# Substitutions in a nanobody against a RelE/StbE family toxin

Target, a RelE/StbE family addiction module toxin from Methylopila: MIVRYTARARDHLRAIGDHIGQDDPIAAGRVLDRIGQAVSRLEAFPLSGRRGRRRGSYELLVPRLPYIVVYRMREDYVDILGVFHAARHPSTRTKP

Starting nanobody: QVQLQESGGGLVQAGGSLRLSCAASGGTVSTLNVGWFRQAPGKEREFVAASLVIIGISYYADSVRGRFTISRDNAKNTVYLEMNSLKPEDTAVYYCAALGDPRSDDFGEGRIDFWGQGTQVTVSS

Co-folded model of the target and the binder:
Amino acid sequence: MIVRYTARARDHLRAIGDHIGQDDPIAAGRVLDRIGQAVSRLEAFPLSGRRGRRRGSYELLVPRLPYIVVYRMREDYVDILGVFHAARHPSTRTKP
Amino acid sequence: QVQLQESGGGLVQAGGSLRLSCAASGGTVSTLNVGWFRQAPGKEREFVAASLVIIGISYYADSVRGRFTISRDNAKNTVYLEMNSLKPEDTAVYYCAALGDPRSDDFGEGRIDFWGQGTQVTVSS
């Protein structure tokens, strides 16, 4: 399947990079690359995320980082809908 | 071992534009995260912009967002920093640096240790 980032998802990623990058530009790059690597695996394994809050959506936990990728599968595409910090996303708010 | 060389600096009037180049040798820029940094006299080196390869986005320091654009030309093995609406406070030596190969397991572990001589940008009022 082909991964596509929505404009909203790209804006979320830019904001993450801008925020971290003010203090640590190397860490910002590392975080964004880890998110990108996790997302790229959806091309081969689009069902590796869990079912999301909304019907037809899925959530991918980024390994060892506090980020969740929300996505939707279409016929030939995986649409990345947003990237959220785990502490601010309702589906992970019960995690300590 | 990749080496980066900055060029394109100069004297420009406030409100003007300038494009800096960062040419790579000994490696390819298409596989590396690349950043721009600057150092004004008497100040510490500060982050300006970065271009990431995996997710294909760029991010910027607040002071330059909307005025500066980082871009790549893989055919020329070069990264650019296009600077518009320049202000006197943009006066600095500008450096490019490889931030690491994002596919390496140890990328970002070390600090950026290879800074070139940089290219001077001077913005007059």
């Amino acid at each position: 399947m082909i991964v596509r980032y929505t404009a909203r998802a790209r804006d979320h990623l830019r904001a993450i990079g801008d925020h971290i990058g003010q203090d640590d530009p190397i860490a910002a790059g590392r975080v964004l690359d880890r998110i990108g690597q996790a997302v790229s695996r959806l091309e081969a394994f689009p069902l590796s995320g869990r079912r999301g809050r909304r019907r037809g959506s899925y959530e991918l936990l980024v390994p060892r980082l506090p980020y969740i990728v929300v996505y939707r599968m279409r016929e030939d595409y995986v649409d990345i809908l947003g990237v959220f910090h785990a502490a601010r996303h309702p589906s992970t708010r019960t995690k300590p | 071992q990749v080496q980066l060389q900055e060029s394109g600096g100069g004297l420009v009037q406030a409100g003007g534009s300038l494009r800096l180049s960062c040419a790579a040798s000994g490696g390819t820029v298409s596989t590396l995260n690349v950043g721009w940094f600057r150092q004004a006299p008497g100040k510490e080196r500060e982050f300006v912009a970065a271009s990431l390869v995996i997710i294909g986005i760029s991010y910027y320091a607040d002071s330059v967002r909307g005025r500066f654009t980082i871009s790549r030309d893989n055919a020329k093995n070069t990264v650019y920093l296009e600077m518009n609406s320049l202000k006197p406070e943009d006066t600095a030596v500008y450096y490019c640096a490889a931030l690491g190969d994002p596919r390496s397991d140890d990328f970002g572990e070390g600090r950026i240790d290879f800074w070139g001589q940089g290219t001077q940008v001077t913005v007059s009022s």

The modelled site was a largely helical face of the toxin. The nanobody's CDR2 covered the target's Leu13, Gly29 and Leu32, CDR1 and CDR3 met its Asp33, and framework residues reached its Asp18, Gln22 and Pro25. Residues are numbered sequentially along each chain, not by an antibody scheme.

Every structure and outcome here came from computational prediction, and none from a laboratory measurement. Each mutant was made from the current lead, the best design up to that point, and compared with it. All substitutions were in the binder.

## Around the target's Leu32 and Asp33

Asn33Tyr replaced a CDR1 residue that hydrogen-bonded to the target's Asp33. Its predicted effect on binding was strongly unfavorable, and the starting design remained the lead. The mutant could not be placed reliably on the target, perhaps because an aromatic ring needed more room than the small amide had left.

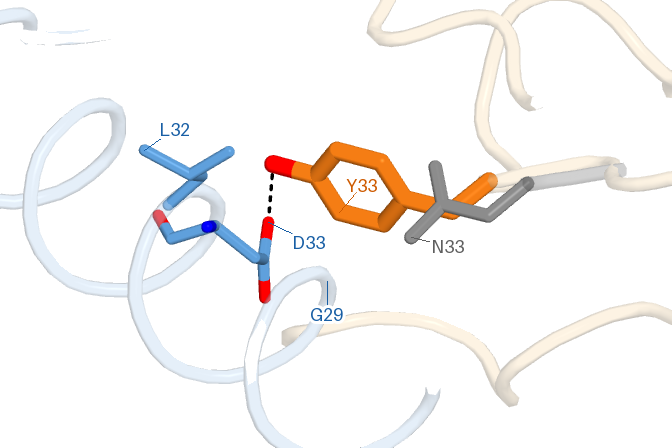
Asn33Tyr beside the target's Gly29, Leu32 and Asp33, with the old side chain in gray, the new one in orange and target residues in blue. Only one of the repeated predictions is pictured each time, with dashes for its possible hydrogen bonds; the discussion ignores those that don't recur across predictions.

Leu52Pro and Phe107Leu changed a CDR2 leucine resting on the target's Gly29 and Leu32 and a CDR3 ring lying against its Arg30 and Asp33. Predicted affinity roughly matched the current lead's, and the pair was not kept. Pro52 held only the target's Leu32, and Leu107 grazed its Arg30. The backbone of binder residues 53 to 55 gained hydrogen bonds to the target's Asp33, which may have offset the lost packing.

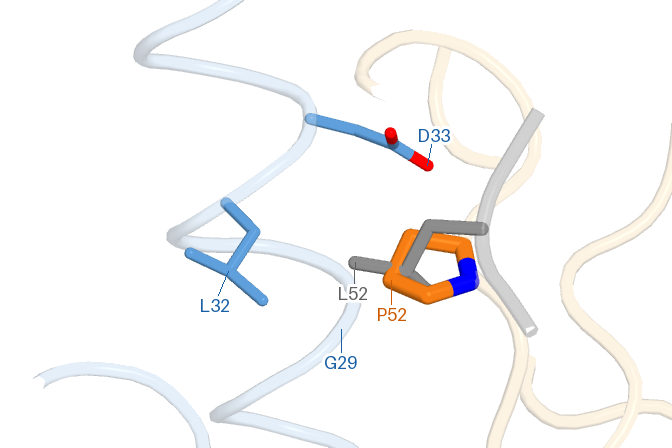
Leu52Pro with the target's Gly29, Leu32 and Asp33.

Leu52Arg came with Ile54Gly, which removed a side chain touching the target's Gly36 and Gln37. With these, the binder was predicted to bind far less tightly, and no dependable pose emerged. Arginine brought charge to a nonpolar patch, while glycine gave up packing and loosened the loop. Either could have been responsible.

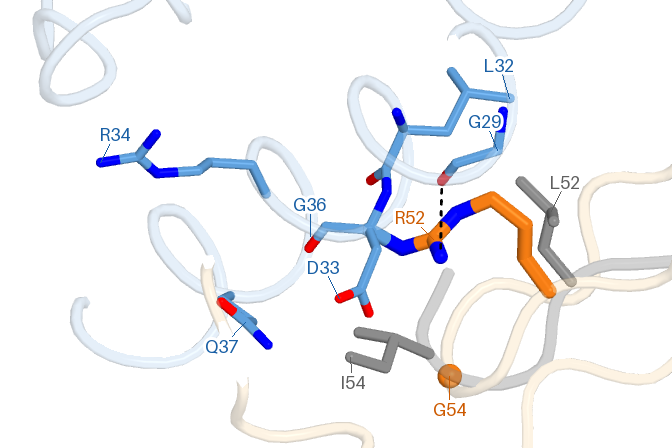
Leu52Arg and Ile54Gly near the target's Gly29, Leu32, Gly36 and Gln37.

Tyr59Val altered a broad CDR2 contact: the tyrosine lay across the target's Gly17, Asp18, Gly21, Ala28 and Leu32 and hydrogen-bonded to the backbone of its Pro25 and Gly29. The computed effect was very unfavorable for binding, with no trustworthy pose. Glycines and alanines leave hollows on a helical surface, and short, beta-branched valine probably could not fill this one.

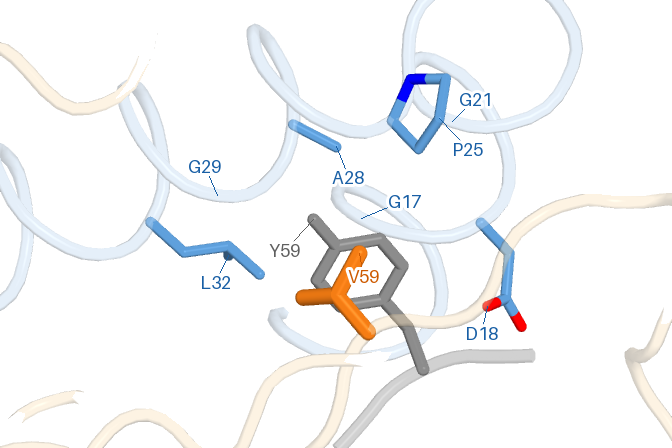
Tyr59Val among the target's Gly17, Asp18, Gly21, Ala28 and Leu32.

Asn33Arg and Tyr59Asn together replaced the hydrogen-bonding partner of the target's Asp33 and the ring in that hollow. Predicted affinity fell far below the current lead's, and the binder's position was uncertain. Arginine can pair with aspartate but may have been too long here, and a small polar amide was a doubtful match for the hollow. Their effects could not be separated.

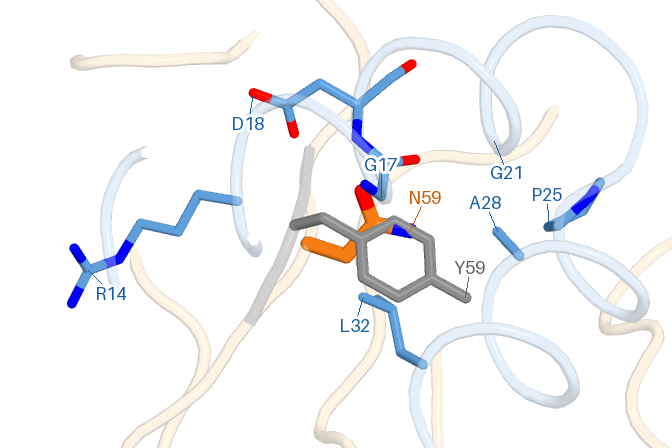
Tyr59Asn, overlaid on the lead's pose, with the target's Gly17, Asp18, Gly21 and Leu32.

Tyr59Leu exchanged the same ring, with its packing and backbone hydrogen bonds, for an aliphatic side chain. The binder was predicted to hold the target about as tightly, so the lead was unchanged. Leu59 touched the target's Gly17 and Leu32, while the binder's Tyr60 lost its backbone hydrogen bond to the target's Asp18 and Arg65 stopped packing there. Leucine reaches farther than valine, which suggested that nonpolar reach mattered more here than the tyrosine hydroxyl.

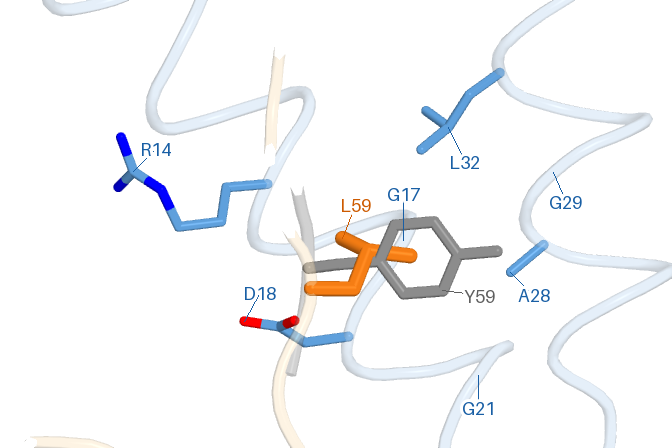
Tyr59Leu with the target's Gly17, Gly21, Ala28 and Leu32.

Asn33Tyr was next paired with Phe107Glu, changing the binder's hydrogen bond to the target's Asp33 and the ring against its Arg30 and Asp33. The prediction for binding was strongly unfavorable, without a convincing pose. Tyr33 had done as badly alone, so this said little about glutamate, which might be attracted by the arginine or repelled by the aspartate.

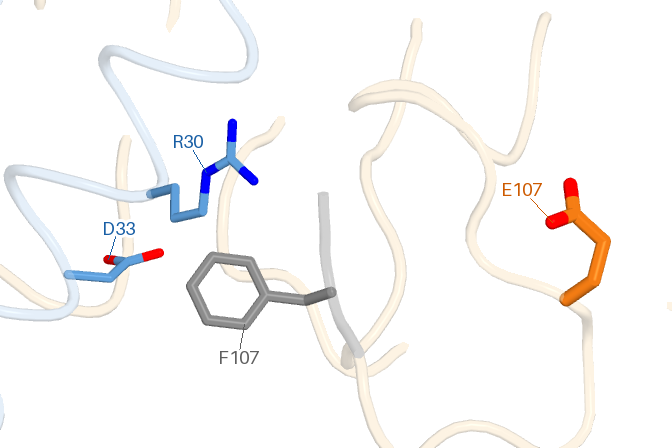
Phe107Glu, overlaid on the lead's pose, with the target's Arg30 and Asp33.

Asn33Gln lengthened the amide facing the target's Asp33, and Tyr59His put a smaller, more polar ring into the hollow by its Leu32. Modelled affinity dropped steeply relative to the current lead, and no reliable complex was found. Glutamine may have overshot its partner, or histidine may have covered the nonpolar surface poorly.

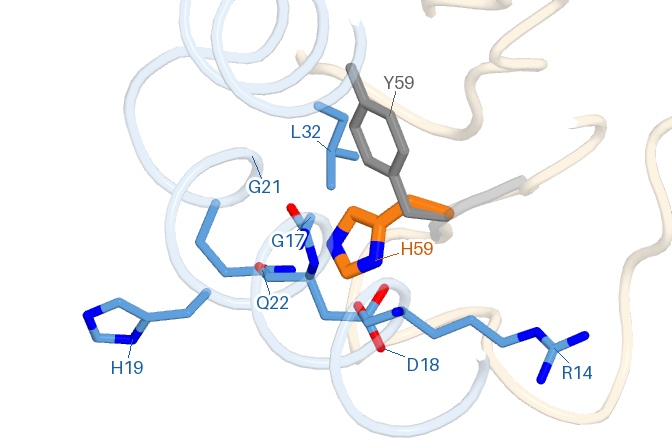
Tyr59His, overlaid on the lead's pose, near the target's Gly17, Asp18, Gly21 and Leu32.

Asn33His, made alone, swapped the amide bonded to the target's Asp33 for an imidazole. The binder was expected to bind much less tightly, and its pose was unresolved. Histidine can also donate a hydrogen bond, so size or geometry seemed the likelier problem. Every replacement tried at this position was larger than asparagine.

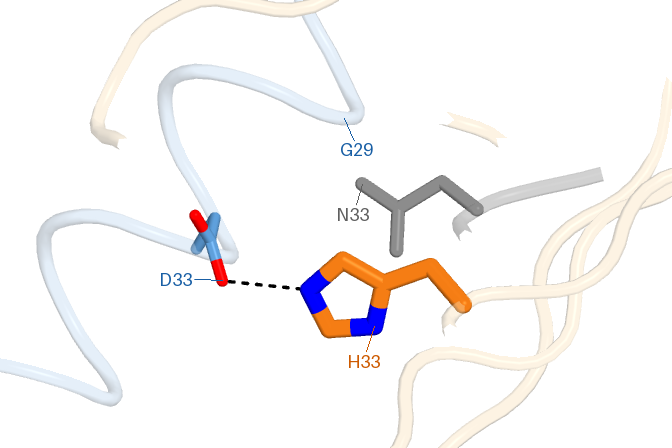
Asn33His with the target's Gly29 and Asp33.

Asn33Gln returned alongside Gly108Asn, changing the partner of the target's Asp33 and a CDR3 glycine that only brushed its Arg30. The computed effect on binding was heavily unfavorable, again with no credible pose. Crowding at position 33 would fit the earlier mutants, leaving the contribution of Asn108 unknown.

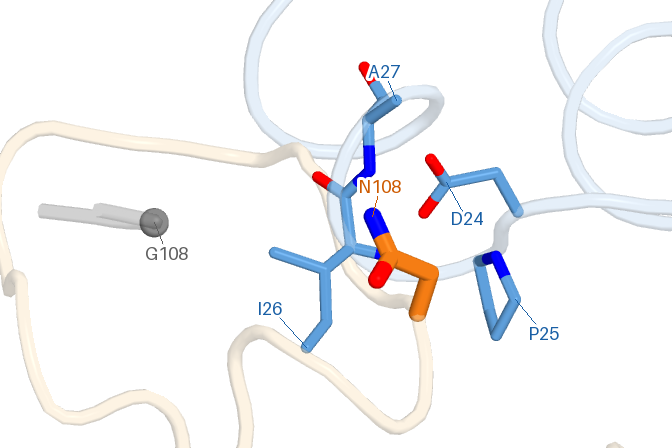
Gly108Asn, overlaid on the lead's pose, near the target's Asp24, Pro25, Ile26 and Ala27.

## The turn of CDR2

Ile57Pro replaced a side chain nestled against the target's Leu13, Arg14 and Leu32. Predicted affinity was far lower than the current lead's, and the mutant found no well-defined position. Proline has less reach and lacks a backbone NH, so it may have both uncovered this patch and distorted the loop.

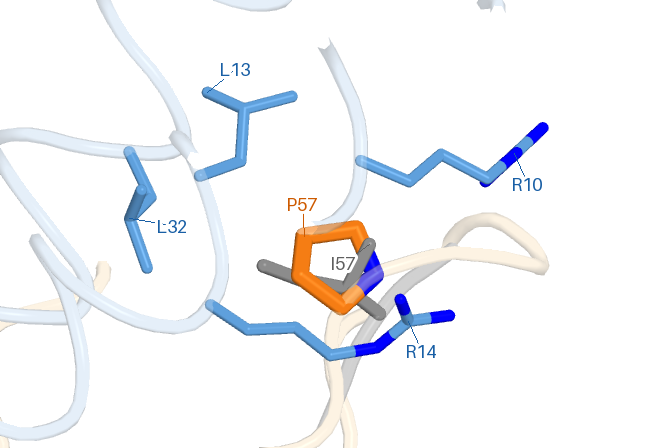
Ile57Pro, overlaid on the lead's pose, with the target's Arg10, Leu13, Arg14 and Leu32.

Gly56Asn and Tyr59Pro changed a glycine skimming the target's Arg10 and the tyrosine in the hollow by its Leu32. The binder was predicted to bind far more weakly, with no reliable pose. Proline was unlikely to reach as tyrosine and leucine had, although losing glycine's flexibility could also have contributed.

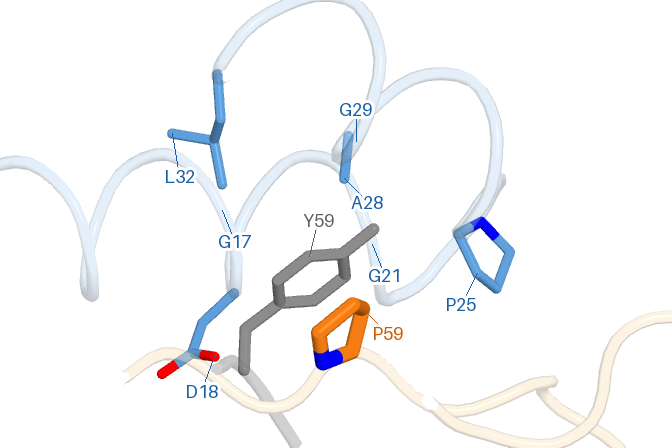
Tyr59Pro with the target's Gly17, Gly21, Pro25, Ala28 and Leu32.

Ile54Ser and Ile55Glu replaced neighbors that together covered the target's Leu32, Gly36 and Gln37. The modelled effect was very unfavorable for binding, and the arrangement of the complex was uncertain. The pair probably removed useful nonpolar surface, and it may have brought a negative charge too near the target's Asp33.

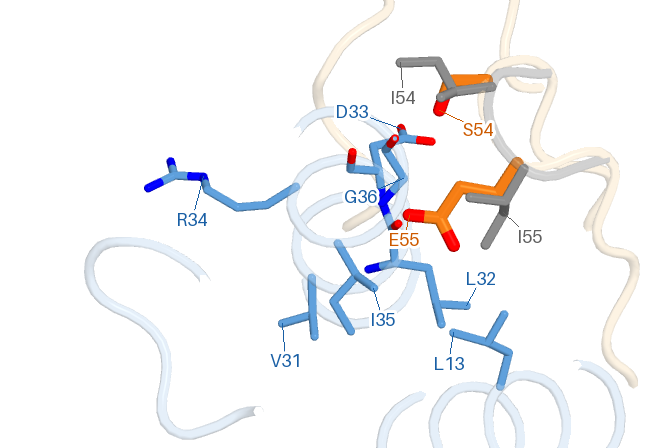
Ile54Ser and Ile55Glu, overlaid on the lead's pose, near the target's Leu13, Leu32, Asp33 and Gly36.

## CDR3 along the charged side of the helix

Phe107Leu, this time alone, replaced the ring against the target's Arg30 and Asp33. Predicted affinity increased, and this mutant became the current lead. Leu107 lay against the target's Arg34, and the binder's Tyr59 gained packing on the target's Gly29. The smaller side chain may have let the binder settle differently. In hindsight, Pro52 had probably cancelled this benefit in the earlier pair.

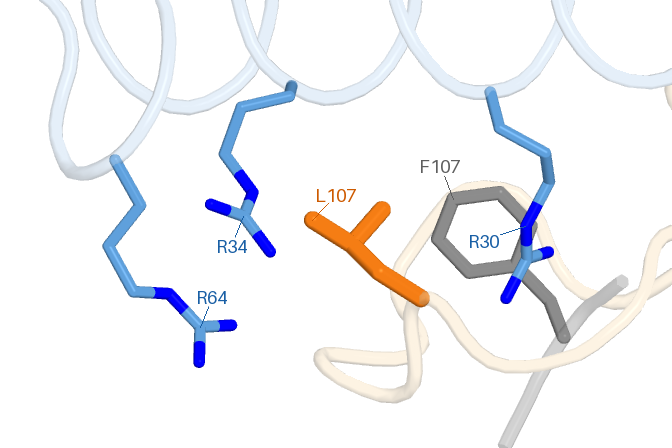
Phe107Leu, with the parent overlaid on the mutant's pose, near the target's Arg30, Arg34 and Arg64.

Asp105Asn and Gly108Ser changed an aspartate in marginal contact with the target's Arg34 and Arg64 and a glycine with no consistent contact. With both, the binder was predicted to bind more tightly, and they were carried forward with Leu107.

The pose shifted. Asn105 rested on the target's Asp33 and made a backbone hydrogen bond with it, while Ser108 hydrogen-bonded to its Arg30. The binder's Arg103 gained a backbone hydrogen bond to the target's Gln37 and a salt bridge to its Glu43. Ile54 moved from the target's Gly36 to its Tyr5, on a strand, and Ile55 left its Leu32. Removing a negative charge may have eased the approach to Asp33 while serine added a polar anchor, but neither substitution was tested alone. The binder's Asn33 also lost its hydrogen bond, supporting the idea that its small size had mattered more than that bond.

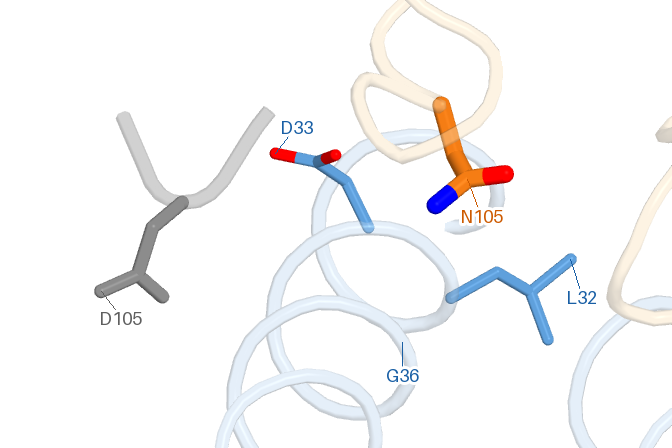
Asp105Asn, with the parent overlaid on the mutant's pose, beside the target's Leu32, Asp33 and Gly36.

## The flanks of the site

Gly56Glu placed an acid where glycine lightly touched the target's Arg10 and Arg14. Its predicted effect on binding was strongly unfavorable, and it was dropped. Glu56 only brushed the same arginines and formed no salt bridge. The contacts did not explain the loss, but the turn may need a backbone conformation that glycine adopts most easily.

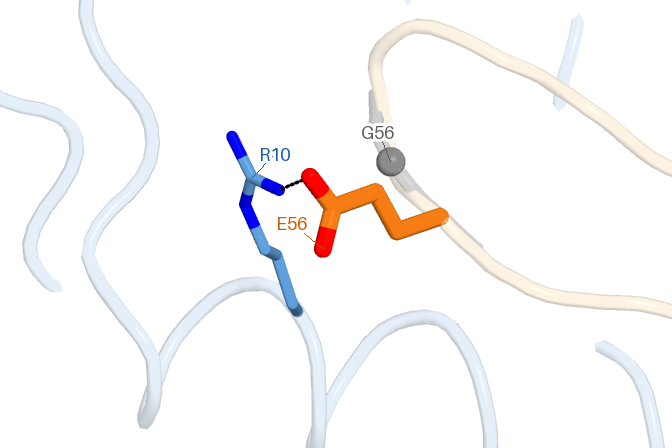
Gly56Glu with the target's Arg10.

Ile54Tyr and Arg103Ser replaced the isoleucine on the target's Tyr5 and the arginine that engaged its Gln37, Ser40 and Glu43. Computed affinity decreased greatly relative to the current lead. Tyr54 hardly met the target's Tyr5, and Ser103 only grazed its Asp33 and Gln37. The binder's Tyr59 gained packing on the target's Ala28, and Arg65 a hydrogen bond to the backbone of its Asp18. These apparently could not make up for the lost salt bridge, the poorer packing at position 54, or both.

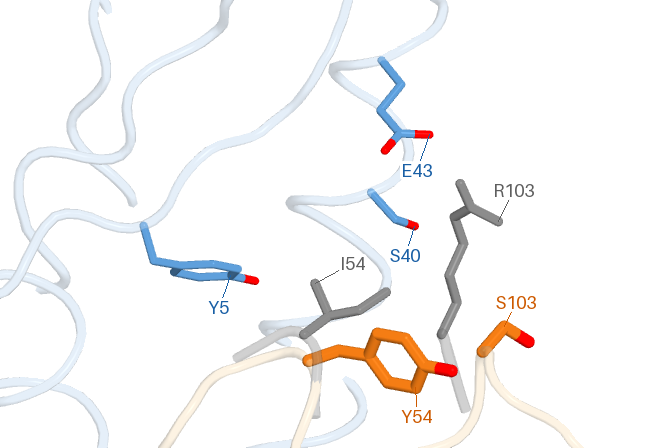
Ile54Tyr and Arg103Ser with the target's Tyr5, Ser40 and Glu43.

Ser104Arg and Leu107Phe changed a serine at the fringe of the target's Asp33 and Gln37 and a leucine that had no stable contact since the pose shifted. The binder was predicted to bind more tightly, and this mutant became the current lead, with the original phenylalanine restored. Arg104 only skimmed the target's Asp33, and Phe107 its Ile26, so direct contacts did not account for the gain. Positive charge near Asp33 or better support of the loop may have helped.

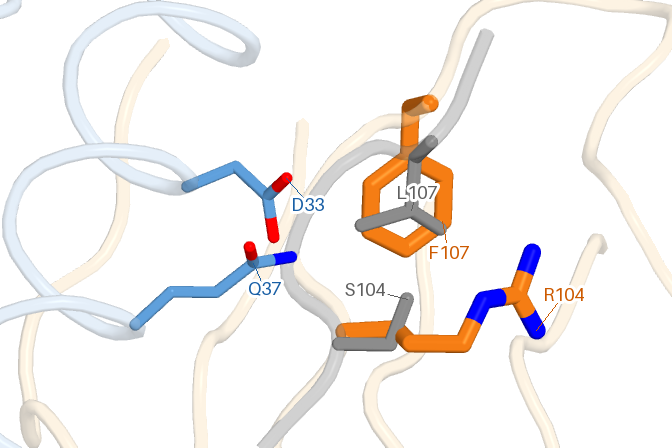
Ser104Arg and Leu107Phe with the target's Asp33 and Gln37.

Tyr59Phe removed the hydroxyl from a ring on the target's Gly29 and Leu32, while Phe107Tyr added one to the ring brushing its Ile26. The modelled effect was very unfavorable for binding, and the lead stood. Phe59 kept its packing and added the target's Ala28, Tyr107 still grazed its Ile26, and the binder's Arg104 gained a salt bridge to its Asp33. These contacts did not explain the loss. Since leucine had been tolerated at position 59 in the starting design, the missing hydroxyl could not simply be blamed.

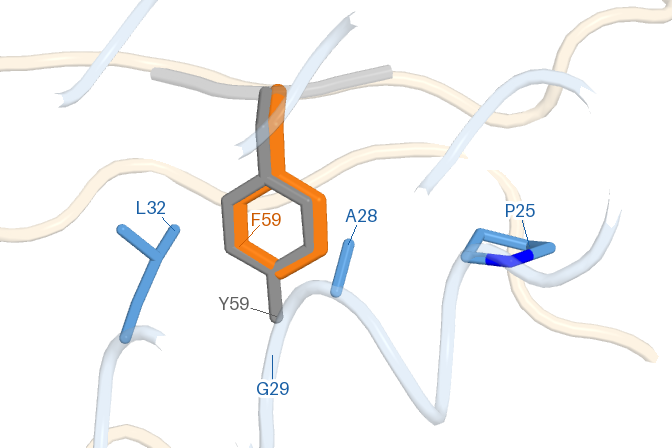
Tyr59Phe with the target's Pro25, Ala28, Gly29 and Leu32.

## What the target wants from a binder

The best design overall carried Ser104Arg, Asp105Asn and Gly108Ser. It was predicted to bind far better than the starting nanobody, with a confidently modelled interface.

Final sequence: QVQLQESGGGLVQAGGSLRLSCAASGGTVSTLNVGWFRQAPGKEREFVAASLVIIGISYYADSVRGRFTISRDNAKNTVYLEMNSLKPEDTAVYYCAALGDPRRNDFSEGRIDFWGQGTQVTVSS

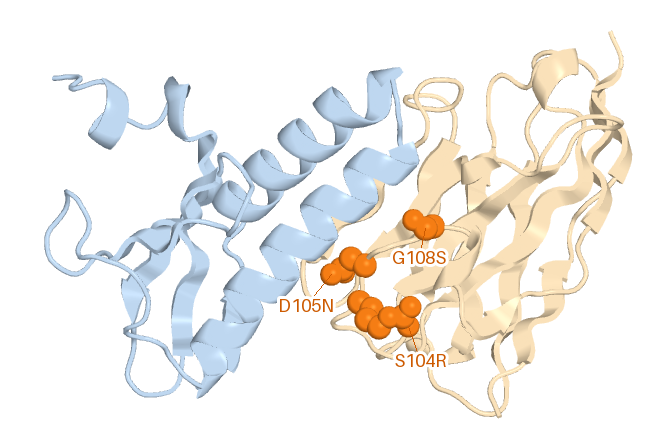
The whole final complex, with the target in pale blue, the binder in pale orange and the side chains that differ from the start as orange spheres.

The predictions favored nonpolar cover for the target's Leu32 and its surroundings, supplied by the binder's Leu52, Ile57 and Tyr59. Position 59 seemed to need reach, with leucine matching tyrosine in the starting design. On either side, the binder's Ile55 met the target's Tyr5 and Arg10, and Phe47 covered its Pro25 and Ile26.

Around this core, they favored complementary polar groups: the binder's Arg103 facing the target's Glu43, neutral Asn105 against its Asp33, and Ser108 and Asp106 at its Arg30, although Asp106 also sat near the like charge of Asp33. The framework's Arg65 kept its salt bridge to the target's Asp18. Arg104 arrived together with the restored Phe107, so neither could be credited alone, and the preferred residue at 107 appeared to depend on the surrounding loop and pose.

The predictions argued against larger residues at binder position 33, glutamate at 56, proline at 57 and valine at 59. Less certainly, because the evidence came from paired substitutions, they disfavored making the nonpolar CDR2 residues polar or charged and giving up Arg103.